Target, HIT domain-containing protein (bacterial): MVENVCVFCAIVSGNAPASVVHSEEDLIVFCDLNPITRGHLLVVPKAHSVGLADLPEATGQRLFGTGQRMAAALRRSGLPCDGVNLLLADGEAAGQTVFHVHLHVIPRHAGDPLRFHTGQRGASRSDLDAVAGLVSAVL
Starting nanobody, numbered sequentially from its first residue: QVQLVESGGGLVQAGGSLRLSCAASGINILRAILAWYRQDPGKQRALVARITSDGSTKYDDSVKGRFTISRDNAKNTVHLQMNSLKPEDTAVYYCNAKGELNWGDYWGQGTQVTVSS

The predicted pose of the binder on its target:
């Protein structure tokens, strides 16, 4: 048995159970074990990449594309779905708890339990321009 | 509703051992990061030990080699084995579970550990 076995790698290899929705060459889709809403899915690369920095760009493109297809499927499924969030947590500070990249596909409806508690504030134009400069300088 | 319930605290002589347990309900811990924190009177909670979903562990330097965090995913529990206890280990110990996307940050009520010299 491999030490520190990744729970998503175990699902990919058939060594752990999952409610699989879809599988393709380099991606697998299964239900979240602790769903925020009924129909909450995870789109997961079969290869073990910890976060965005070690995820191949082409895989990331397919990850998002498969997420789009899952969102469309949820809207047709009969599950409550008036909108969809696509969310990816890269790093523990963003709420990543399984260190194998995964894209959340979360169907939304009026009155569902998901809330964003952010402390959102307005920013001055000058601060926004400064931030844009900092980010653009390192692209 | 998610609940974490600690048990196993108490009074023990220096050099002794305790095993803390934390039972989770309302969430499956398989994909969570689990931890034990301690709080001394008048101070903020401090990390004692944590264990990731893949079993990787980290410990505060003061407890390395004496304490062991473990998870029992089948029973939905996390444990802290506390060996070679010292009076400075006296504190309230809290179980913590962090779920995905920071929307699942859960805490127990705490259990008192008192180590007499």
């Amino acid at each position: 048995m491999v030490e520190n076995v990744c729970v998503f790698c175990a699902i990919v290899s058939g060594n752990a159970p999952a409610s699989v929705v879809h599988s393709e060459e380099d991606l697998i889709v299964f239900c979240d074990l602790n769903p925020i809403t009924r129909g909450h899915l995870l789109v997961v690369p079969k290869a073990h990449s910890v976060g965005l920095a070690d995820l191949p760009e082409a895989t990331g493109q397919r990850l998002f594309g498969t997420g789009q297809r899952m969102a469309a499927a949820l809207r047709r499924s009969g599950l409550p779905c008036d909108g969809v969030n696509l969310l990816l947590a890269d790093g523990e500070a963003a709420g990543q708890t399984v260190f194998h990249v995964h894209l959340h596909v979360i169907p939304r409806h009026a009155g569902d339990p998901l809330r964003f508690h952010t402390g959102q504030r307005g920013a001055s134009r000058s601060d926004l321009d400064a931030v844009a400069g900092l980010v653009s300088a390192v692209l | 509703q998610v609940q974490l319930v600690e048990s196993g605290g108490g009074l023990v002589q220096a050099g002794g051992s305790l095993r803390l347990s934390c039972a989770a309900s309302g969430i499956n811990i398989l994909r969570a990061i689990l931890a034990w924190y301690r709080q001394d009177p008048g101070k903020q909670r401090a990390l004692v030990a944590r264990i990731t979903s893949d079993g990787s562990t980290k410990y505060d330097d003061s407890v390395k080699g004496r304490f062991t965090i473990s998870r029992d995913n089948a029973k939905n529990t996390v444990h802290l084995q506390m060996n070679s206890l010292k009076p400075e280990d006296t504190a309230v110990y809290y179980c913590n579970a962090k779920g995905e996307l920071n929307w699942g940050d859960y805490w127990g009520q705490g259990t008192q550990v008192t180590v007499s010299s």

Every structure and every verdict on binding below is computed, read from a structure prediction model's own scoring of the interface; nothing here is measured.

## Step 1: positions 28, 33 and 102

The substitutions are Asn28 to Asp, Ile33 to Ser and Asn102 to Lys. In the starting design, Asn28 sits against the target's Leu33 and forms a backbone hydrogen bond with its Asn34. Ile33 lies against Glu92, Thr97 and Phe99, and the Asn102 side chain hydrogen-bonds to the backbone of Ala93.

Introduce all three and what you get is a large predicted decline in binding. The model offers no dependable pose, so there are no new contacts to read and the loss cannot be assigned to one residue. The starting design remains the working design.

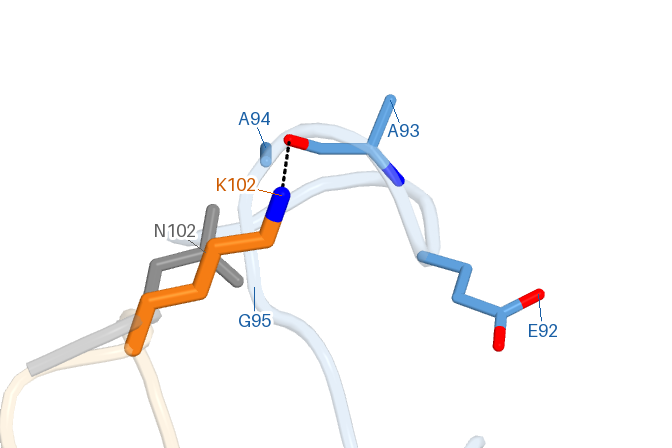
Asn102 to Lys near the target's Glu92, Ala93, Ala94 and Gly95, with the old side chain gray, the new one orange and target residues blue. In every panel, a dashed line is a polar contact in that particular model; the text counts only contacts that most of the models share.

## Step 2: positions 50 and 56

Here Arg50 becomes Asn and Ser56 becomes Tyr. Arg50 forms a salt bridge with the target's Glu92; Ser56 has no steady contact.

If you make both substitutions in this binder, predicted binding to the target goes down. Asn50 finds no steady partner, while Tyr56 reaches Val2. Asparagine carries no charge to pair with Glu92, which may contribute, though Glu100 also loses its hydrogen bond to His104. Neither substitution is kept.

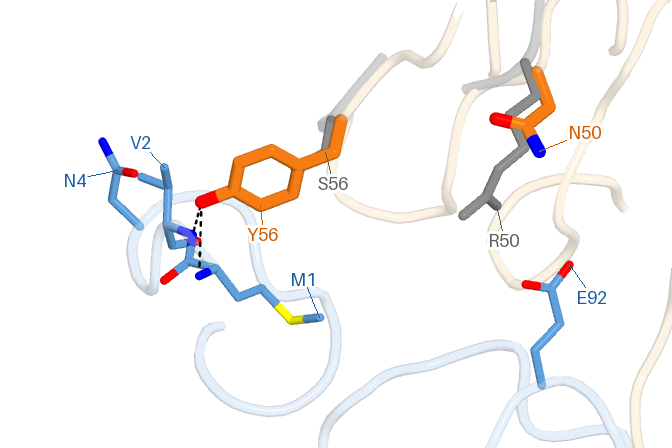
Ser56 to Tyr and Arg50 to Asn, with the target's Met1, Val2, Asn4 and Glu92.

## Step 3: positions 50, 54 and 101

This step combines Arg50 to Gly, Asp54 to Tyr and Leu101 to Val. Arg50 pairs with Glu92, Asp54 rests against Val5, and Leu101 covers His104 while sharing a backbone-to-backbone hydrogen bond with Gly95.

As a result of these substitutions, much of the predicted affinity toward the target is lost. Again no pose is reliable enough to give contacts. Glycine has no side chain to answer Glu92, but the other two changes could matter as much. The working design stands.

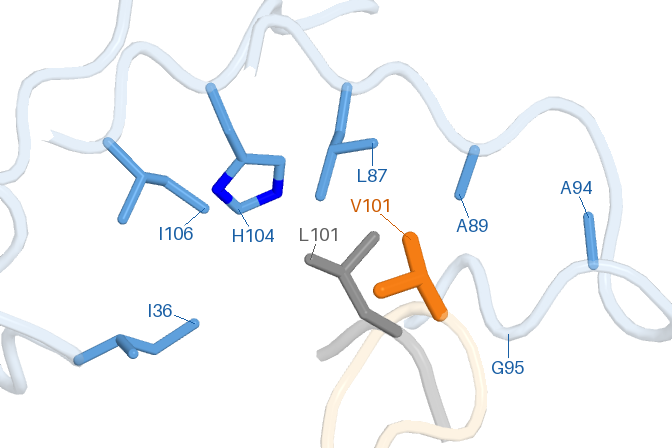
Leu101 to Val beside the target's Ile36, Leu87, Ala89, Ala94, Gly95, His104 and Ile106.

## Step 4: positions 28 and 56

Asn28 to Pro is paired with Ser56 to Thr. Asn28 holds the target's Leu33 and Asn34 as before, and Ser56 still touches nothing steadily.

Given these substitutions, the variant is expected to fall short of the working design in binding the target. Pro28 keeps Leu33 but not the backbone hydrogen bond to Asn34, a plausible part of the loss. Thr56 makes no steady contact. Arg31 gains a salt bridge with Asp32, yet Leu30 lets go of Leu33. Both substitutions are dropped.

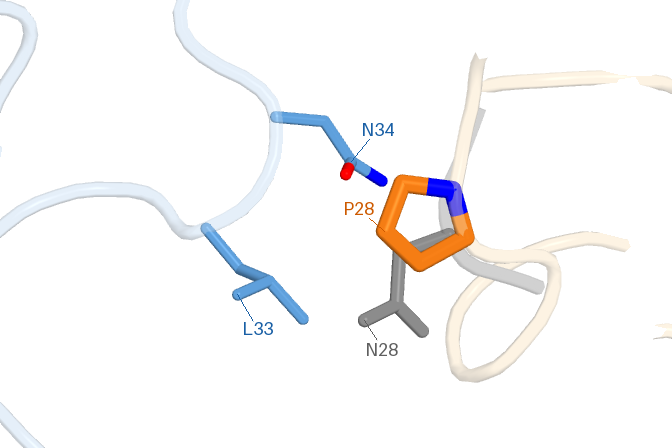
Asn28 to Pro, with the target's Leu33 and Asn34.

## Step 5: positions 31, 33 and 50

The substitutions are Arg31 to Phe, Ile33 to Lys and Arg50 to Tyr. Arg31 lies over the target's Phe8, Leu33 and Val98, with a backbone hydrogen bond to Thr97; Ile33 and Arg50 have the contacts already described.

Introduce the three together and what you get is no real predicted shift in binding. Phe31 keeps the backbone bond and adds Val7, Asp32 and Leu42, while Lys33 and Tyr50 make only slight contact. The broader apolar surface of Phe31 may offset what the other two give up. The working design is unchanged.

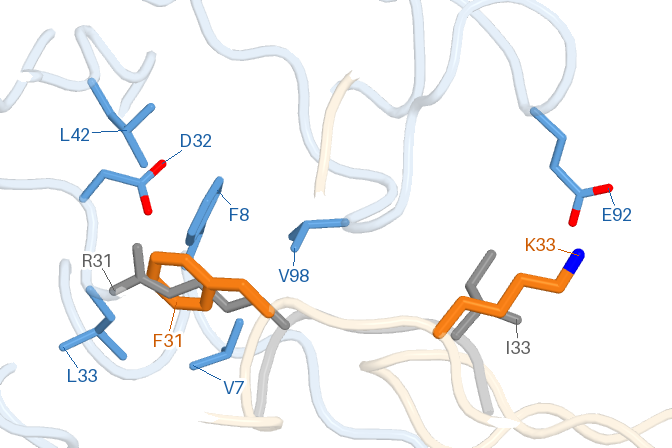
Arg31 to Phe and Ile33 to Lys, with the target's Val7, Phe8, Asp32, Leu33, Leu42, Glu92 and Val98.

## Step 6: positions 30 and 33

Leu30 becomes Thr and Ile33 becomes Ala. Leu30 nestles against the target's Val7 and Leu33; Ile33 covers Glu92, Thr97 and Phe99.

If you make this pair in the binder, predicted binding to the target goes down. Thr30 retains only Val7, and Ala33 only Thr97. Both new side chains are smaller, so lost apolar contact is a likely reason, with the two shares inseparable. Neither is carried forward.

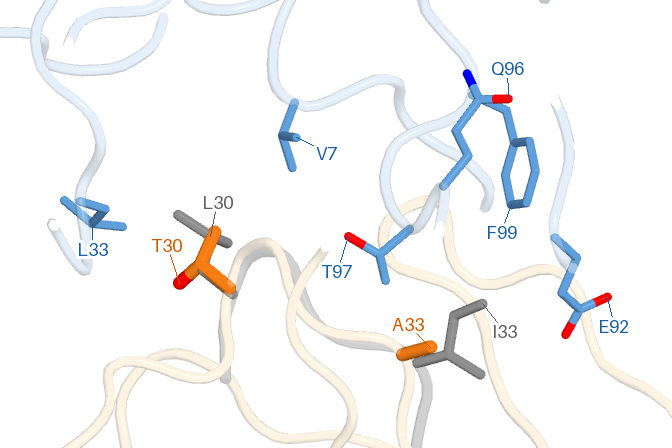
Ile33 to Ala and Leu30 to Thr, with the target's Val7, Leu33, Glu92, Gln96, Thr97 and Phe99.

## Step 7: positions 30, 50 and 53

This time Leu30 to Tyr, Arg50 to Lys and Ser53 to Ala go in together. Leu30 and Arg50 keep their starting roles, and the Ser53 side chain hydrogen-bonds to the backbone of Thr97.

As a result of these substitutions, predicted affinity toward the target is lost. Tyr30 still covers Val7 and Leu33, and Lys50 still pairs with Glu92. Ala53, however, only grazes Thr97 and Val98. Alanine cannot replace serine's hydrogen bond, which may explain part of the drop. The working design stays.

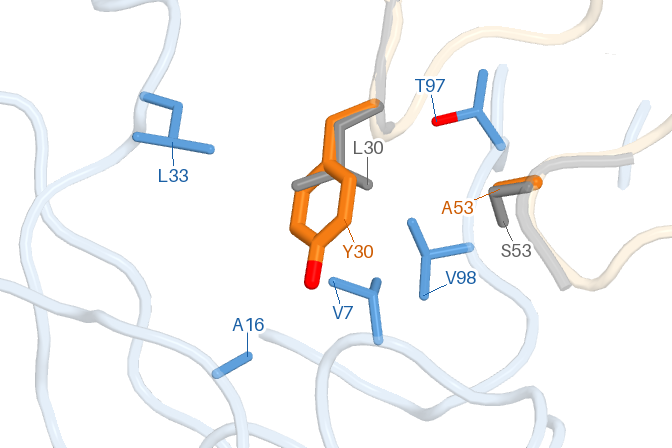
Leu30 to Tyr and Ser53 to Ala, with the target's Val7, Ala16, Leu33, Thr97 and Val98.

## Step 8: position 100

Glu100 to Pro is tested alone. Glu100 hydrogen-bonds to the backbone of the target's Thr97 and Val98 and to the side chains of Thr97, His102 and His104, and also lies against Thr97 and His104.

Given Glu100 to Pro, the variant is expected roughly to equal the working design in binding the target. Pro100 keeps only the contact with His104. So many lost hydrogen bonds would suggest a penalty, and the contacts do not explain its absence. Glu100 is retained.

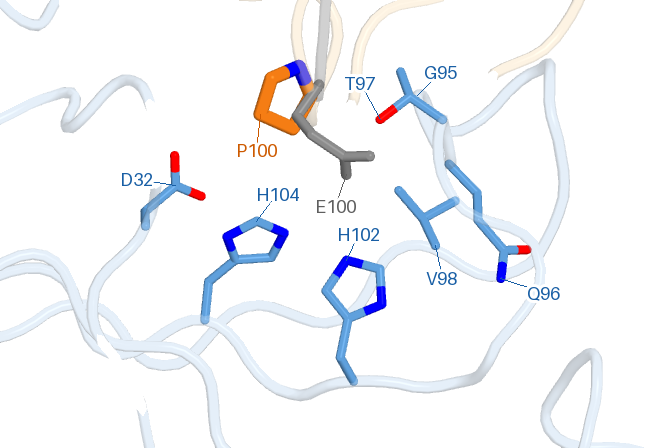
Glu100 to Pro, with the target's Asp32, Gly95, Gln96, Thr97, Val98, His102 and His104.

## Step 9: positions 31, 101 and 104

The substitutions are Arg31 to Tyr, Leu101 to Met and Gly104 to His. Arg31 and Leu101 make the contacts given earlier; Gly104 has none that is steady.

Introduce all three and what you get is a predicted improvement in binding. Tyr31 adds Val7 and keeps Arg31's contacts. Met101 reaches Leu87, Leu88 and Ala89 and retains the backbone bond to Gly95, while His104 just brushes Ile36. Extra apolar contact from Tyr31 and Met101 is a reasonable inference, but no single change earns the credit. All three enter the working design.

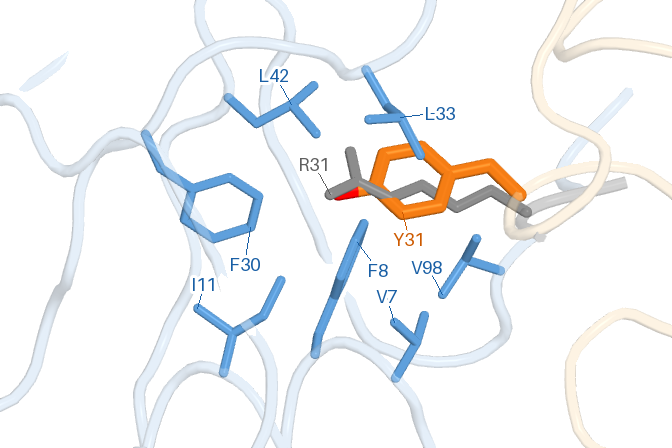
Arg31 to Tyr, with the target's Val7, Phe8, Ile11, Phe30, Leu33, Leu42 and Val98.

## Step 10: positions 28 and 32

Asn28 to Ser joins Ala32 to Met. Asn28 still touches Leu33 and bonds through its backbone to Asn34; Ala32 has no steady contact.

If you make these two substitutions in the binder, predicted binding to the target goes up. Ser28 preserves both of Asn28's contacts, Met32 lightly touches Asn34 and Thr97, and Tyr31 now also meets Leu42. These modest differences do not fully explain the gain. Both substitutions are carried forward.

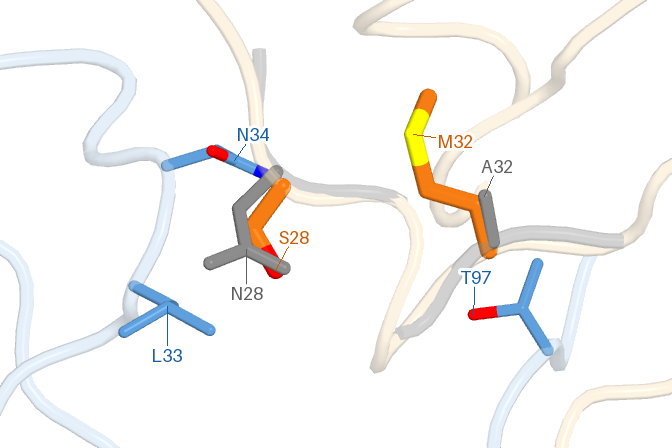
Asn28 to Ser and Ala32 to Met, with the target's Leu33, Asn34 and Thr97.

## Step 11: positions 31, 58 and 100

Tyr31 to Trp, Lys58 to Arg and Glu100 to Tyr are combined. Tyr31 covers Val7, Phe8, Leu33, Leu42 and Val98, Lys58 grazes Glu92, and Glu100 hydrogen-bonds to His102 and His104.

As a result of these substitutions, much of the predicted affinity toward the target is lost. Trp31 actually gains Ile11, Phe30 and Asp32, Arg58 has no steady contact, and Tyr100 bonds to Asp32 instead of the histidines. The contacts alone do not account for so large a drop. The working design keeps Tyr31, Lys58 and Glu100.

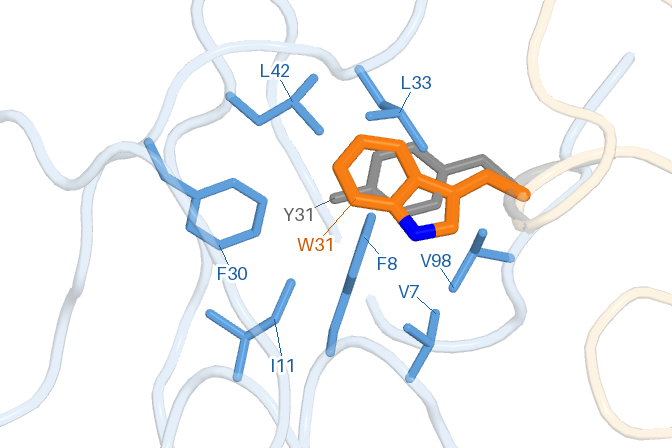
Tyr31 to Trp, with the target's Val7, Phe8, Ile11, Phe30, Leu33, Leu42 and Val98.

## Step 12: position 103

Trp103 to Leu stands alone. Trp103 spreads over the target's Ile36, His40, Leu87, His104, Ile106 and Leu114.

Given Trp103 to Leu, the variant is expected to surpass the working design in binding the target. Leu103 keeps just Ile36 and Leu114, but Glu100 regains hydrogen bonds to the backbone of Thr97 and Val98. A smaller apolar side chain may fit better here, although the contact count at 103 itself falls. Leu103 joins the working design.

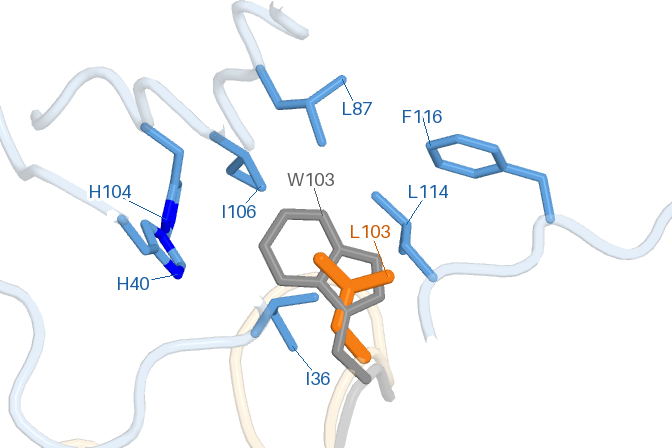
Trp103 to Leu, with the target's Ile36, His40, Leu87, His104, Ile106, Leu114 and Phe116.

## Step 13: positions 53 and 100

Ser53 becomes Thr and Glu100 becomes Asp. Ser53 bonds to the backbone of Thr97, and Glu100 again reaches Thr97, Val98, His102 and His104.

Introduce both and what you get is no clear predicted shift in binding. Thr53 keeps its bond and adds Val98; Asp100 loses the bond to Val98 but holds the others. Both replacements preserve the original chemistry, hydroxyl for hydroxyl and acid for acid, which fits the result. Neither is adopted.

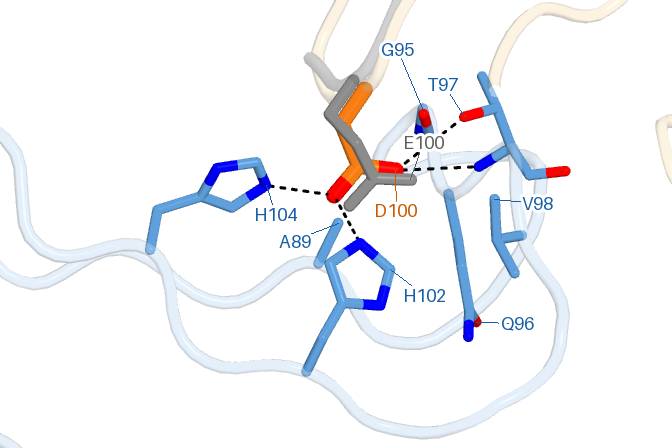
Glu100 to Asp, with the target's Ala89, Gly95, Gln96, Thr97, Val98, His102 and His104.

## Step 14: position 98

Lys98 to Arg is the only substitution. Lys98 makes slight contact with the target's Thr97.

If you make Lys98 to Arg in this binder, predicted binding to the target stays about where it was. Arg98 touches Thr97 just as lightly, and the positive charge is unchanged, so little difference is expected. Lys98 stays.

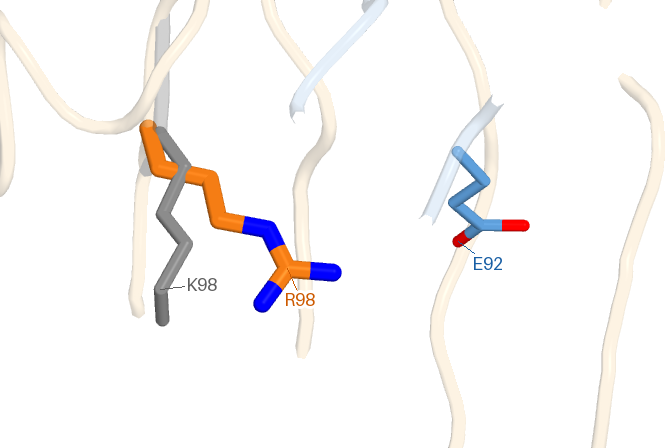
Lys98 to Arg, with the target's Glu92.

## Step 15: position 100

Glu100 to Gln removes the charge from a side chain that bonds to Thr97, Val98, His102 and His104.

As a result of Glu100 to Gln, predicted affinity toward the target is neither clearly gained nor lost. Gln100 bonds to Asp32 and His104 instead. An uncharged side chain can still hydrogen-bond, which may help it hold level. Glu100 remains.

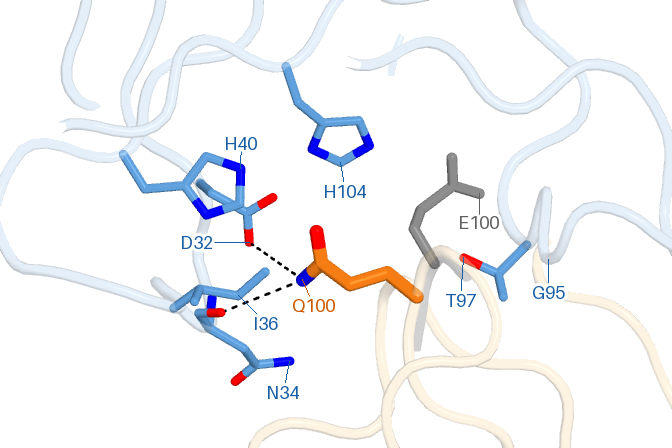
Glu100 to Gln, with the target's Asp32, Asn34, Ile36, His40, Gly95, Thr97 and His104.

## Step 16: position 53

Ser53 to Thr is now made alone, at the residue whose side chain bonds to the backbone of Thr97.

Given Ser53 to Thr, the variant is expected to about equal the working design in binding the target. Thr53 keeps the bond and also rests against Thr97 and Val98, while Ile33 loses Glu92. The retained hydroxyl plausibly explains the tolerance. Ser53 is kept.

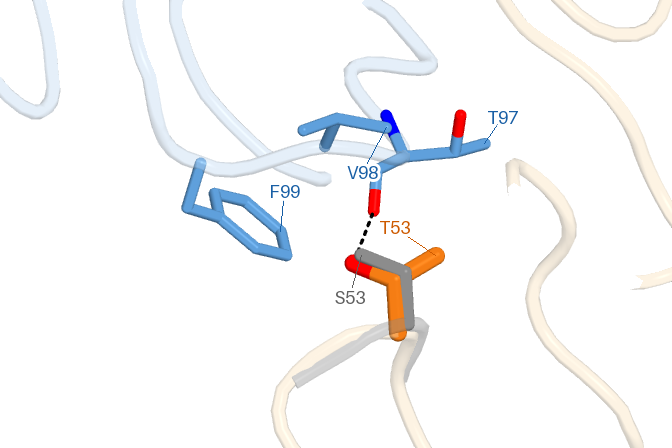
Ser53 to Thr, with the target's Thr97, Val98 and Phe99.

## Step 17: positions 53, 56 and 100

Ser53 to Thr, Ser56 to Thr and Glu100 to Asp go in together. Ser53 and Glu100 have their usual bonds; Ser56 has no steady contact.

Introduce the three and what you get is, again, no clear predicted shift in binding. Thr53 and Asp100 behave as they do in step 13, and Thr56 still touches nothing steadily, so it has little visible means of changing the interface. None is adopted.

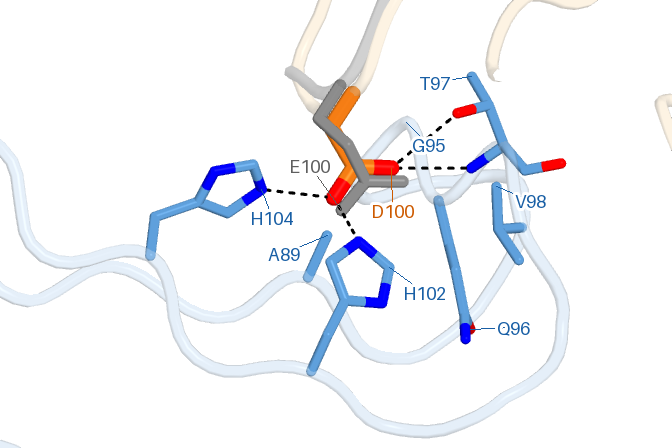
Glu100 to Asp in the triple substitution, with the target's Ala89, Gly95, Gln96, Thr97, Val98, His102 and His104.

## The final design

The best design is the one reached at step 12, carrying Ser28, Tyr31, Met32, Met101, Leu103 and His104. Its predicted gain over the start is large, and confidence in its modelled interface is moderate.

Final nanobody: QVQLVESGGGLVQAGGSLRLSCAASGISILYMILAWYRQDPGKQRALVARITSDGSTKYDDSVKGRFTISRDNAKNTVHLQMNSLKPEDTAVYYCNAKGEMNLHDYWGQGTQVTVSS

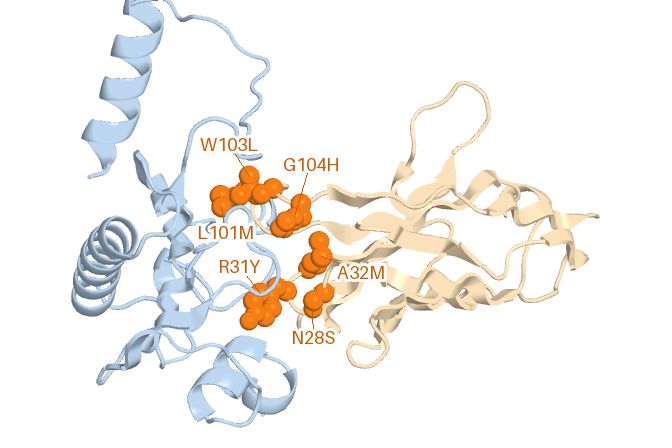
The whole final complex, target pale blue and binder pale orange, with side chains that differ from the start as orange spheres.

## What this target wants from a binder

The predictions favor an apolar CDR1 surface facing the target's Val7, Phe8, Leu33, Leu42 and Val98. Tyr31 serves there in the final design; Phe31 holds level in mixed company, and Trp31 appears only in a combination that fails badly in the model. Leucine at 30 and isoleucine at 33 are sensible to keep, though Lys33 is tolerated in one combination. At 28, favor a small residue that keeps the backbone bond to Asn34, as serine does, and be wary of proline.

In CDR2, a positive charge at 50 can pair with Glu92, but its value is never isolated. At 53, keep a hydroxyl for the backbone of Thr97: serine and threonine look equivalent, and alanine appears only in a weaker combination.

In CDR3, leucine at 103 has the clearest support, since it improves the prediction alone. Methionine at 101 comes with a gain, but shared with two other changes. Position 100 is forgiving: proline and glutamine each hold level alone, and aspartate does so in combination, so its many hydrogen bonds are a poor guide to predicted strength. Tyrosine there is best avoided until tested by itself, as is lysine at 102.